The target is the ribosomal processing cysteine protease Prp from Spirochaetota.

Target sequence: MIRLSLRLRADGCLRGFSASGHAGTGPRGRDPLCAAVTVLLRTTARLLAAQPDLEVSGEAPAEGEMRLLLEPPPEKRKDWVRGVTATLVAGLADLDREFPGRLKLEVGEEGNGT

Starting minibinder sequence: SKVEELIFETFSILGDVGAKYSGKNKKVEELIEMIVKSQLAYIVKNWDDLEEKGKDFFEKVRKKAEKLKEADDDEDELEKILDELKEILKAN

Here is the predicted structure of the unmutated complex.
Amino acid sequence: MIRLSLRLRADGCLRGFSASGHAGTGPRGRDPLCAAVTVLLRTTARLLAAQPDLEVSGEAPAEGEMRLLLEPPPEKRKDWVRGVTATLVAGLADLDREFPGRLKLEVGEEGNGT
Amino acid sequence: SKVEELIFETFSILGDVGAKYSGKNKKVEELIEMIVKSQLAYIVKNWDDLEEKGKDFFEKVRKKAEKLKEADDDEDELEKILDELKEILKAN
């Protein structure tokens, strides 16, 4: 089972995510769901990291583990970050619906954390 | 790889579209979701030979993302993009 936790800021911008379990129990790279999740997360991380005006940190400390943190984006970039966030959430939600019981997706909002 | 670059380019285009229309046009949001679903479904189905077989599929999908960006909220263009995506999915 793949475990995914997404954290959204109150304005809908991605704060970060943590993912584990996409190494599976079978041979590495032979689980199509694990592959799709990996592609989606790495593509998102790469896209965010390619933006010179965003502060992104991320790591993959082991196979089937990935973490990303995004500092609050500049105001003029927030619409773009919300767009990327929505795309990521839509993709993960679709995989969760297509593979019930295989993906534990939690989307948490940083509400009034102050 | 070329397939990874095409996936990246599509995601970038969808980010731009989402920035303009997120929360403002439901049909555009549904098309963004369908494009993302199409890519993920193809990856799941064709993982074993993705780099060998995937180039044409992901190139076609990227072109639809570009058309979606150019269509703005033109309903006739949005419907054409939807129909063309369905044909791409049937062929693959």

All structures and binding effects described here are predicted by computation; none has been measured.

Problem: What does A65L, in binder helix 3, do?

Solution: The variant scores below the starting design and is dropped. Neither alanine nor the larger leucine keeps in contact with the target, so the contacts do not explain the loss.

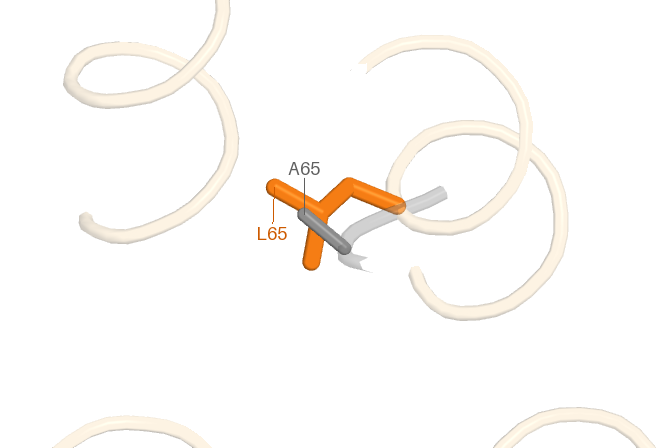
A65L, with the old side chain gray and the new one orange; target residues, blue in close-ups, are too distant to appear. Here and below, any dashes link polar atoms that lie close in one sampled model; a bond that most other predictions lack is treated as absent in the text.

Problem: How does L40K, in binder helix 2, fare?

Solution: The predicted effect is strongly negative, so leucine stays. Binder L40 nestles against target L40, G91 and L95, whereas the lysine variant has no reliably modelled complex. Burying a charge in this nonpolar patch is probably costly.

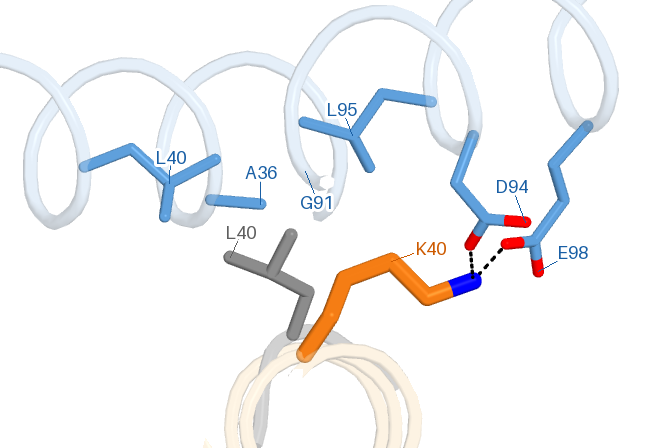
L40K among target A36, L40, G91, D94, L95 and E98.

Problem: What follows from reversing a charge in binder helix 2 with K37E?

Solution: The modelled interface deteriorates, and lysine is retained. Binder K37 lies against target D94. Glutamate puts a second negative charge beside that aspartate, making repulsion the likely cause.

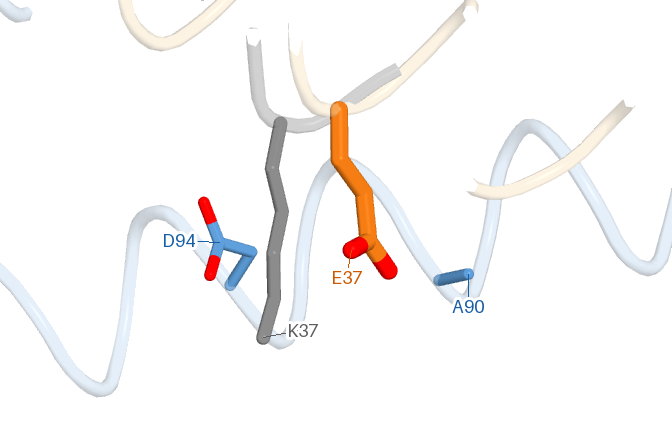
K37E beside target A90 and D94.

Problem: Does D48E, in a binder loop, make a difference?

Solution: It outperforms the starting design in silico and becomes the best design so far. Neither acidic residue holds a target contact, but neighboring binder W47 gains one with target D31, suggesting an indirect benefit.

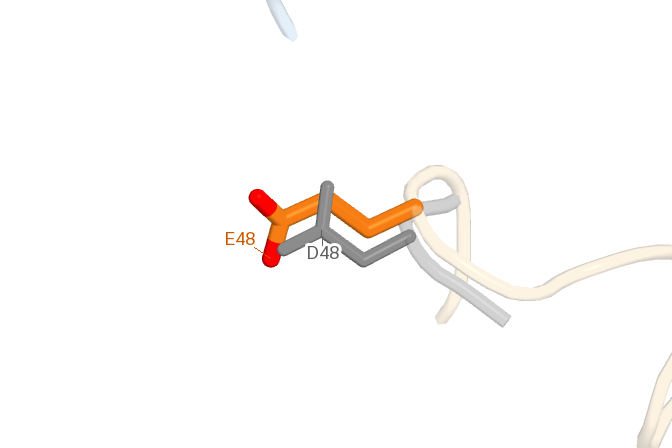
D48E, with no target residue near enough to draw.

Problem: With D48E in place, what is the effect of E4R in binder helix 1?

Solution: The variant scores far below the best design so far and is discarded. Binder E4 forms a salt bridge with target R42; with arginine, the binder cannot be placed with confidence. The mutation plausibly turns attraction into repulsion.

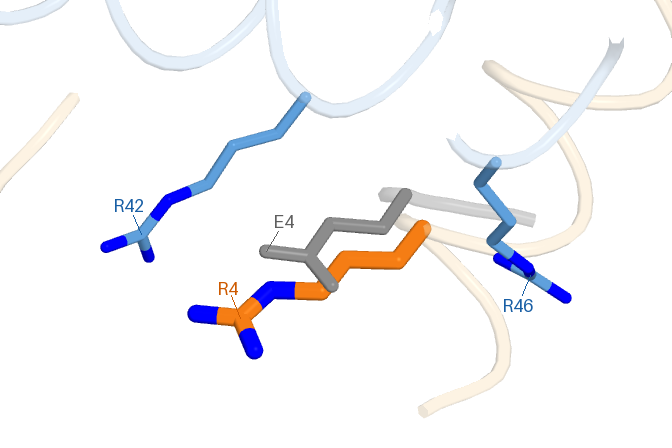
E4R near target R42 and R46.

Problem: What happens when F8W enlarges an aromatic side chain in binder helix 1?

Solution: The modelled interface deteriorates sharply, so phenylalanine stays. Binder F8 rests on target R46 and L47. Tryptophan keeps both and adds target T43, but its larger ring system may fit less comfortably despite the extra contact.

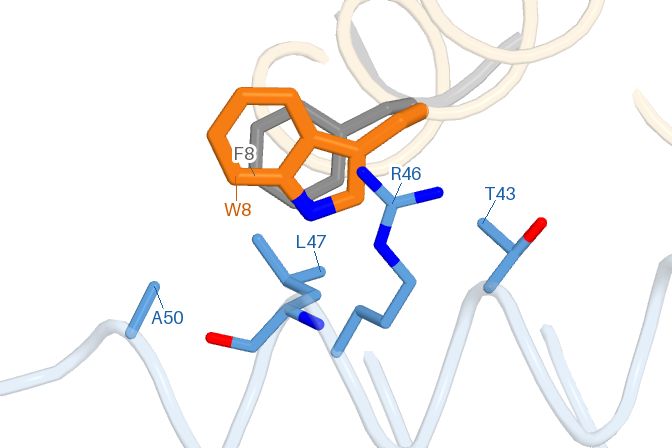
F8W with target T43, R46, L47 and A50.

Problem: How does A19N, in binder helix 1, compare?

Solution: It greatly underperforms in silico and is set aside. Both residues touch target W80, so the contacts alone give no explanation. Asparagine is larger, more polar and less suited to a helix, any of which could matter.

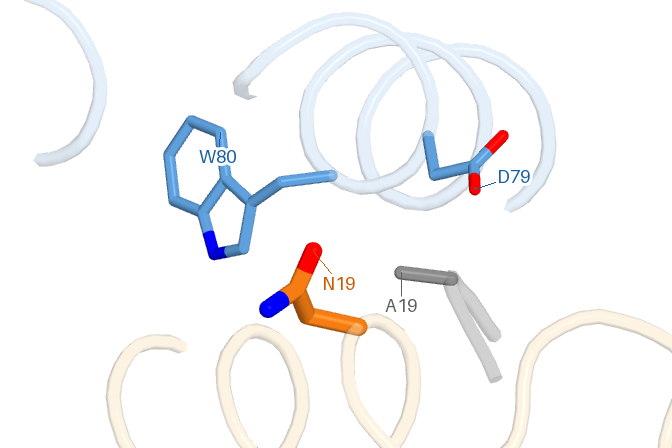
A19N next to target D79 and W80.

Problem: What comes of W47L, in a binder loop?

Solution: The predicted effect is about neutral, and tryptophan is kept. Leucine meets the same target residues, R30, D31, P32 and A35, while binder E33 picks up target A90. A smaller hydrophobic side chain seems sufficient here.

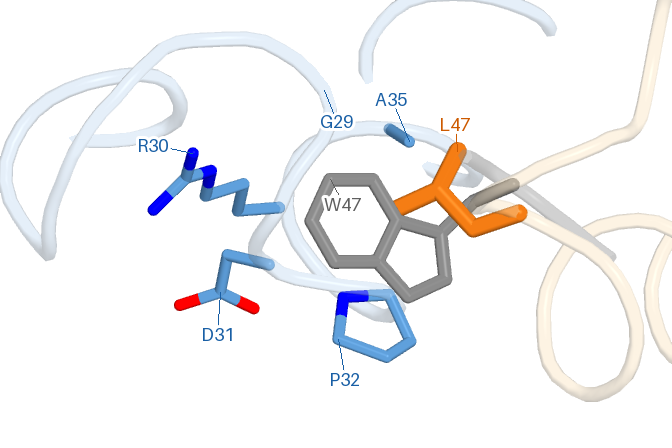
W47L alongside target G29, R30, D31, P32 and A35.

Problem: What does the mutation L40W do in binder helix 2?

Solution: It scores far below the best design so far and is rejected. Leucine's fit against target L40, G91 and L95 gives way to an uncertain binding arrangement. Tryptophan is hydrophobic too, but probably too bulky.

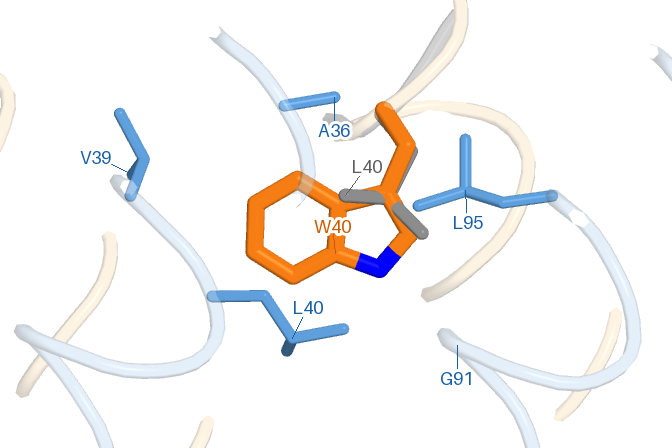
L40W amid target A36, V39, L40, G91 and L95.

Problem: And L40F, at the same binder position?

Solution: The predicted effect is strongly negative, and leucine remains. With phenylalanine replacing it against target L40, G91 and L95, no dependable complex emerges. Together, the lysine, tryptophan and phenylalanine variants suggest that this site selects for leucine's shape as well as its nonpolar character.

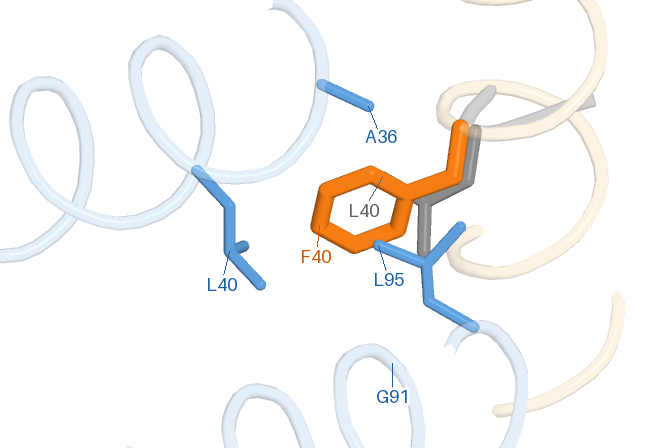
L40F with target A36, L40, G91 and L95.

Problem: What happens when G15F adds a ring to binder helix 1?

Solution: The modelled interface improves, and G15F joins D48E. Glycine only grazes target W80, whereas phenylalanine reaches target L40, T43, T87 and L88, probably filling vacant space between helices.

The binder also shifts. Its F8, F11 and A19 gain contacts with target R42, V39 and G83, respectively. Binder E4 loses its salt bridge to target R42, and binder I43 leaves target A35 and A36. The new packing apparently outweighs these losses.

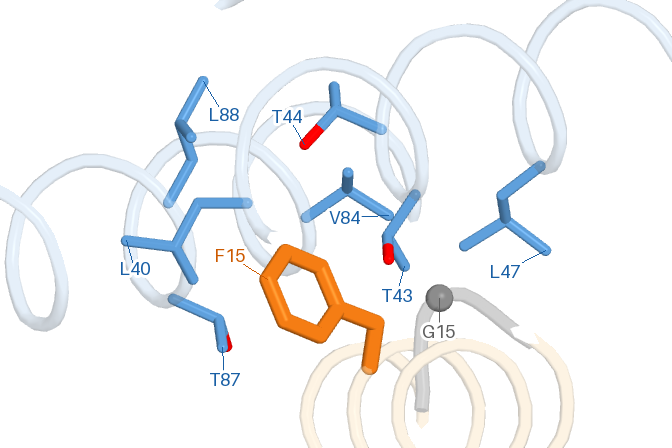
G15F, with the old binder overlaid on the new pose, among target L40, T43, T44, L47, V84, T87 and L88.

Problem: How does Q39M, in binder helix 2, fare?

Solution: The predicted effect is positive, and the mutation is carried forward. Neither side chain steadily touches the target, although binder V36 now meets target T87. The less polar methionine may adjust the binder's own packing.

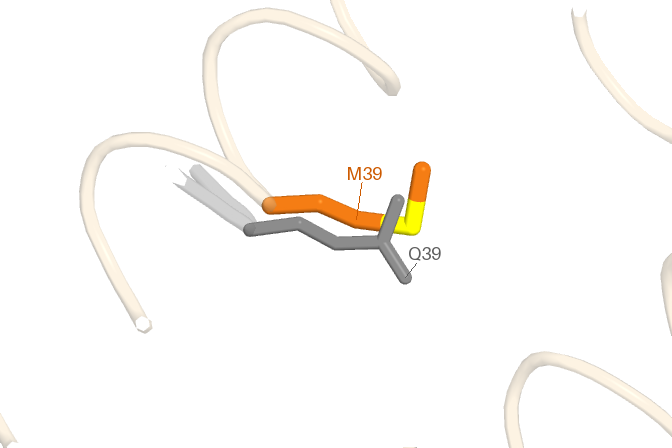
Q39M, with no target residue within drawing range.

Problem: What results from V44W, in binder helix 2?

Solution: The variant underperforms by a wide margin in silico, so valine stays. Tryptophan keeps valine's contacts with target P32 and F99 and adds target E98. However, binder V36 loses target T87 and binder K37 loses target A90, as though the added bulk levers the helix away.

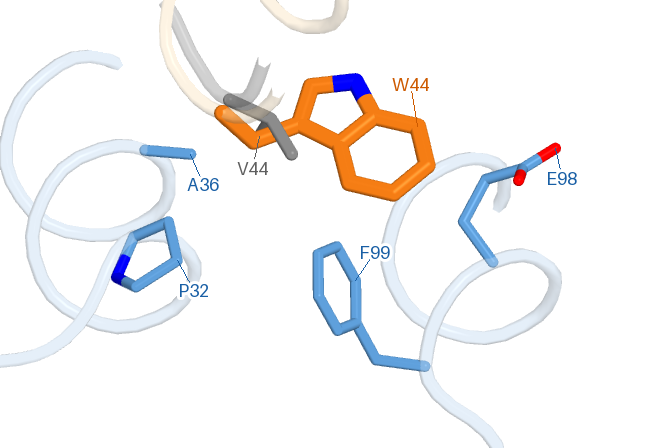
V44W near target P32, A36, E98 and F99.

Problem: Does L50Q, in binder helix 3, change anything?

Solution: It scores far below the best design so far and is dropped. Neither residue has a lasting target contact to explain this. Leucine may support the binder's fold in a way polar glutamine cannot.

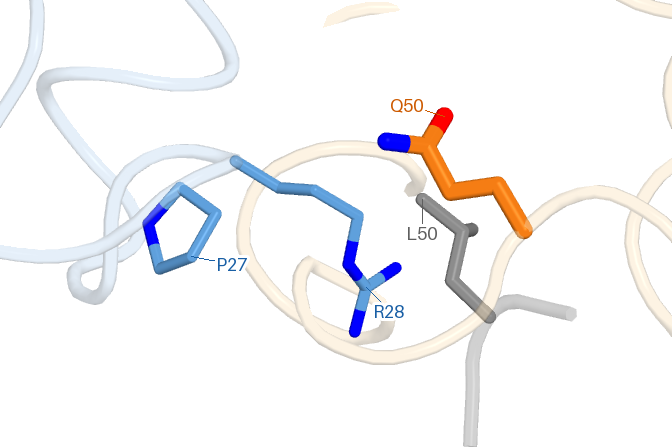
L50Q with target P27 and R28.

Problem: What is the effect of I7F, in binder helix 1?

Solution: The modelled interface deteriorates greatly, and isoleucine is retained. Phenylalanine adds target T43 to the existing contact with target V39, but its neighbors rearrange. Binder F8 trades target R42 for T43, binder F11 loses target V39, and binder F15 exchanges target L40 for L47 and W80. Another ring may crowd this already aromatic face.

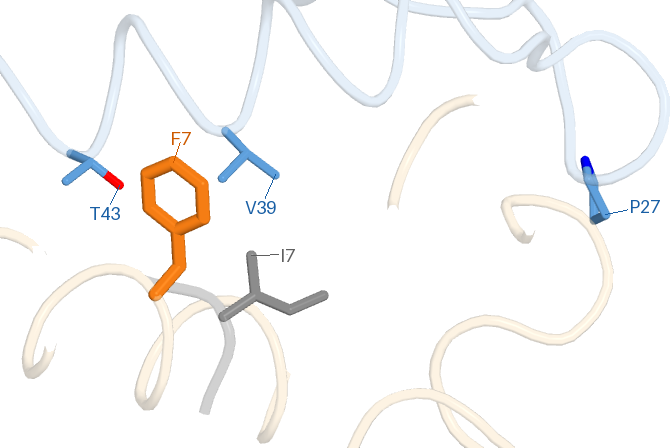
I7F beside target P27, V39 and T43.

Problem: How does A19V, in binder helix 1, turn out?

Solution: The predicted effect is strongly negative, so alanine remains. It sits against target W80, G83 and V84, while the valine variant has no trustworthy placement. As with asparagine, extra size or a weaker preference for helices could be responsible.

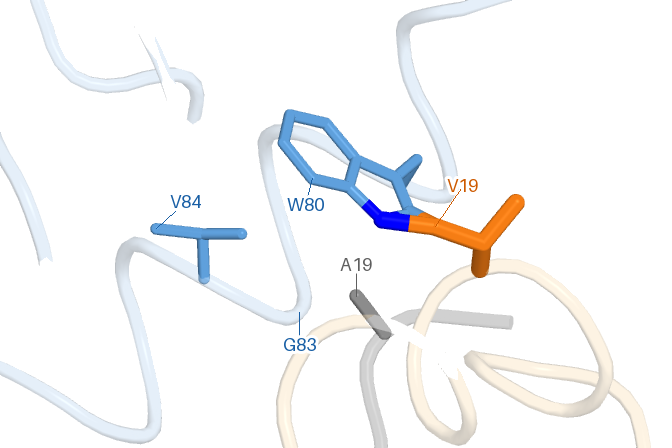
A19V facing target W80, G83 and V84.

Problem: What does F8S do in binder helix 1?

Solution: It heavily underperforms in silico and is not kept. Binder F8 now spans target P27, V39, R42 and R46, whereas serine merely brushes target T43 and L47. Binder F11 and F15 find new contacts, but F15 loses target L88 and binder A19 loses target G83 and V84. Removing the ring seems to unsettle packing along the helix.

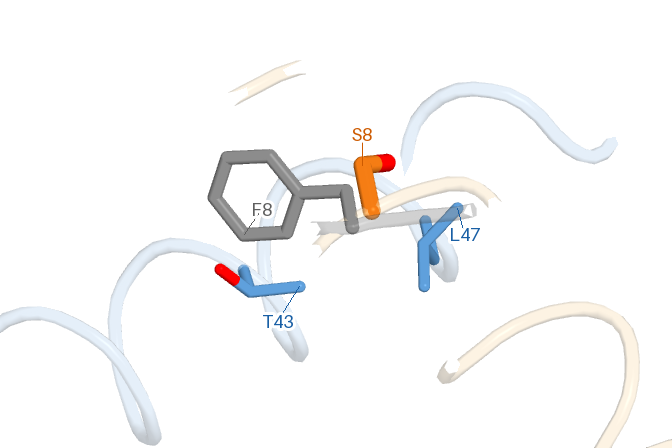
F8S, with the old binder overlaid on the new pose, near target T43 and L47.

The best design overall combines G15F, Q39M and D48E, and it scores far above the starting design in the predictions.

Final sequence: SKVEELIFETFSILFDVGAKYSGKNKKVEELIEMIVKSMLAYIVKNWEDLEEKGKDFFEKVRKKAEKLKEADDDEDELEKILDELKEILKAN

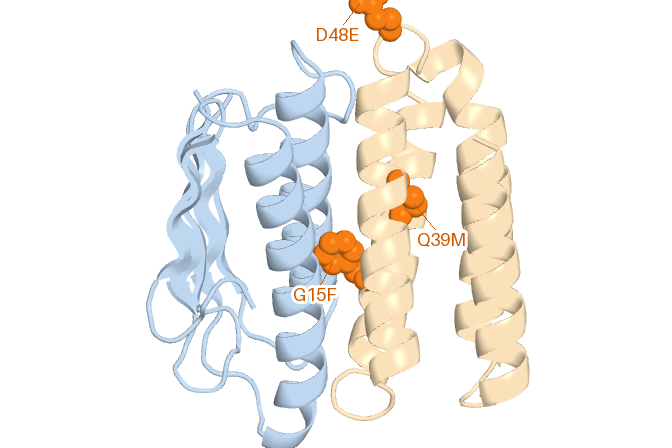
The final complex, with the target pale blue, the binder pale orange and the mutated side chains as orange spheres.

The predictions favor a binder that presents closely fitted nonpolar side chains from two helices. On helix 1, I7, F8 and F11 cover the target helix around V39 and T43, while binder F15 reaches across to target T87 and L88. Small alanine is preferred at binder position 19, against target W80, G83 and V84. On helix 2, leucine is favored at position 40, facing target L40, G91 and L95, and valine at 44, facing target P32 and F99. Binder loop position 47 accepts either tryptophan or leucine.

Around this core, lysine is favored over glutamate at binder position 37, beside target D94. Binder D16 and S22 make modelled hydrogen bonds to target W80 and the backbone of target D79, respectively, though no variant tests them. Away from direct contact, the predictions prefer binder M39, E48, L50 and A65.

On the binder, they disfavor extra bulk at 7, 8, 19 and 44, lysine or aromatic rings at 40, serine at 8, and arginine at 4. Of the enlargements tried at contact positions, only phenylalanine at 15, where glycine appears to leave room, improves predicted binding.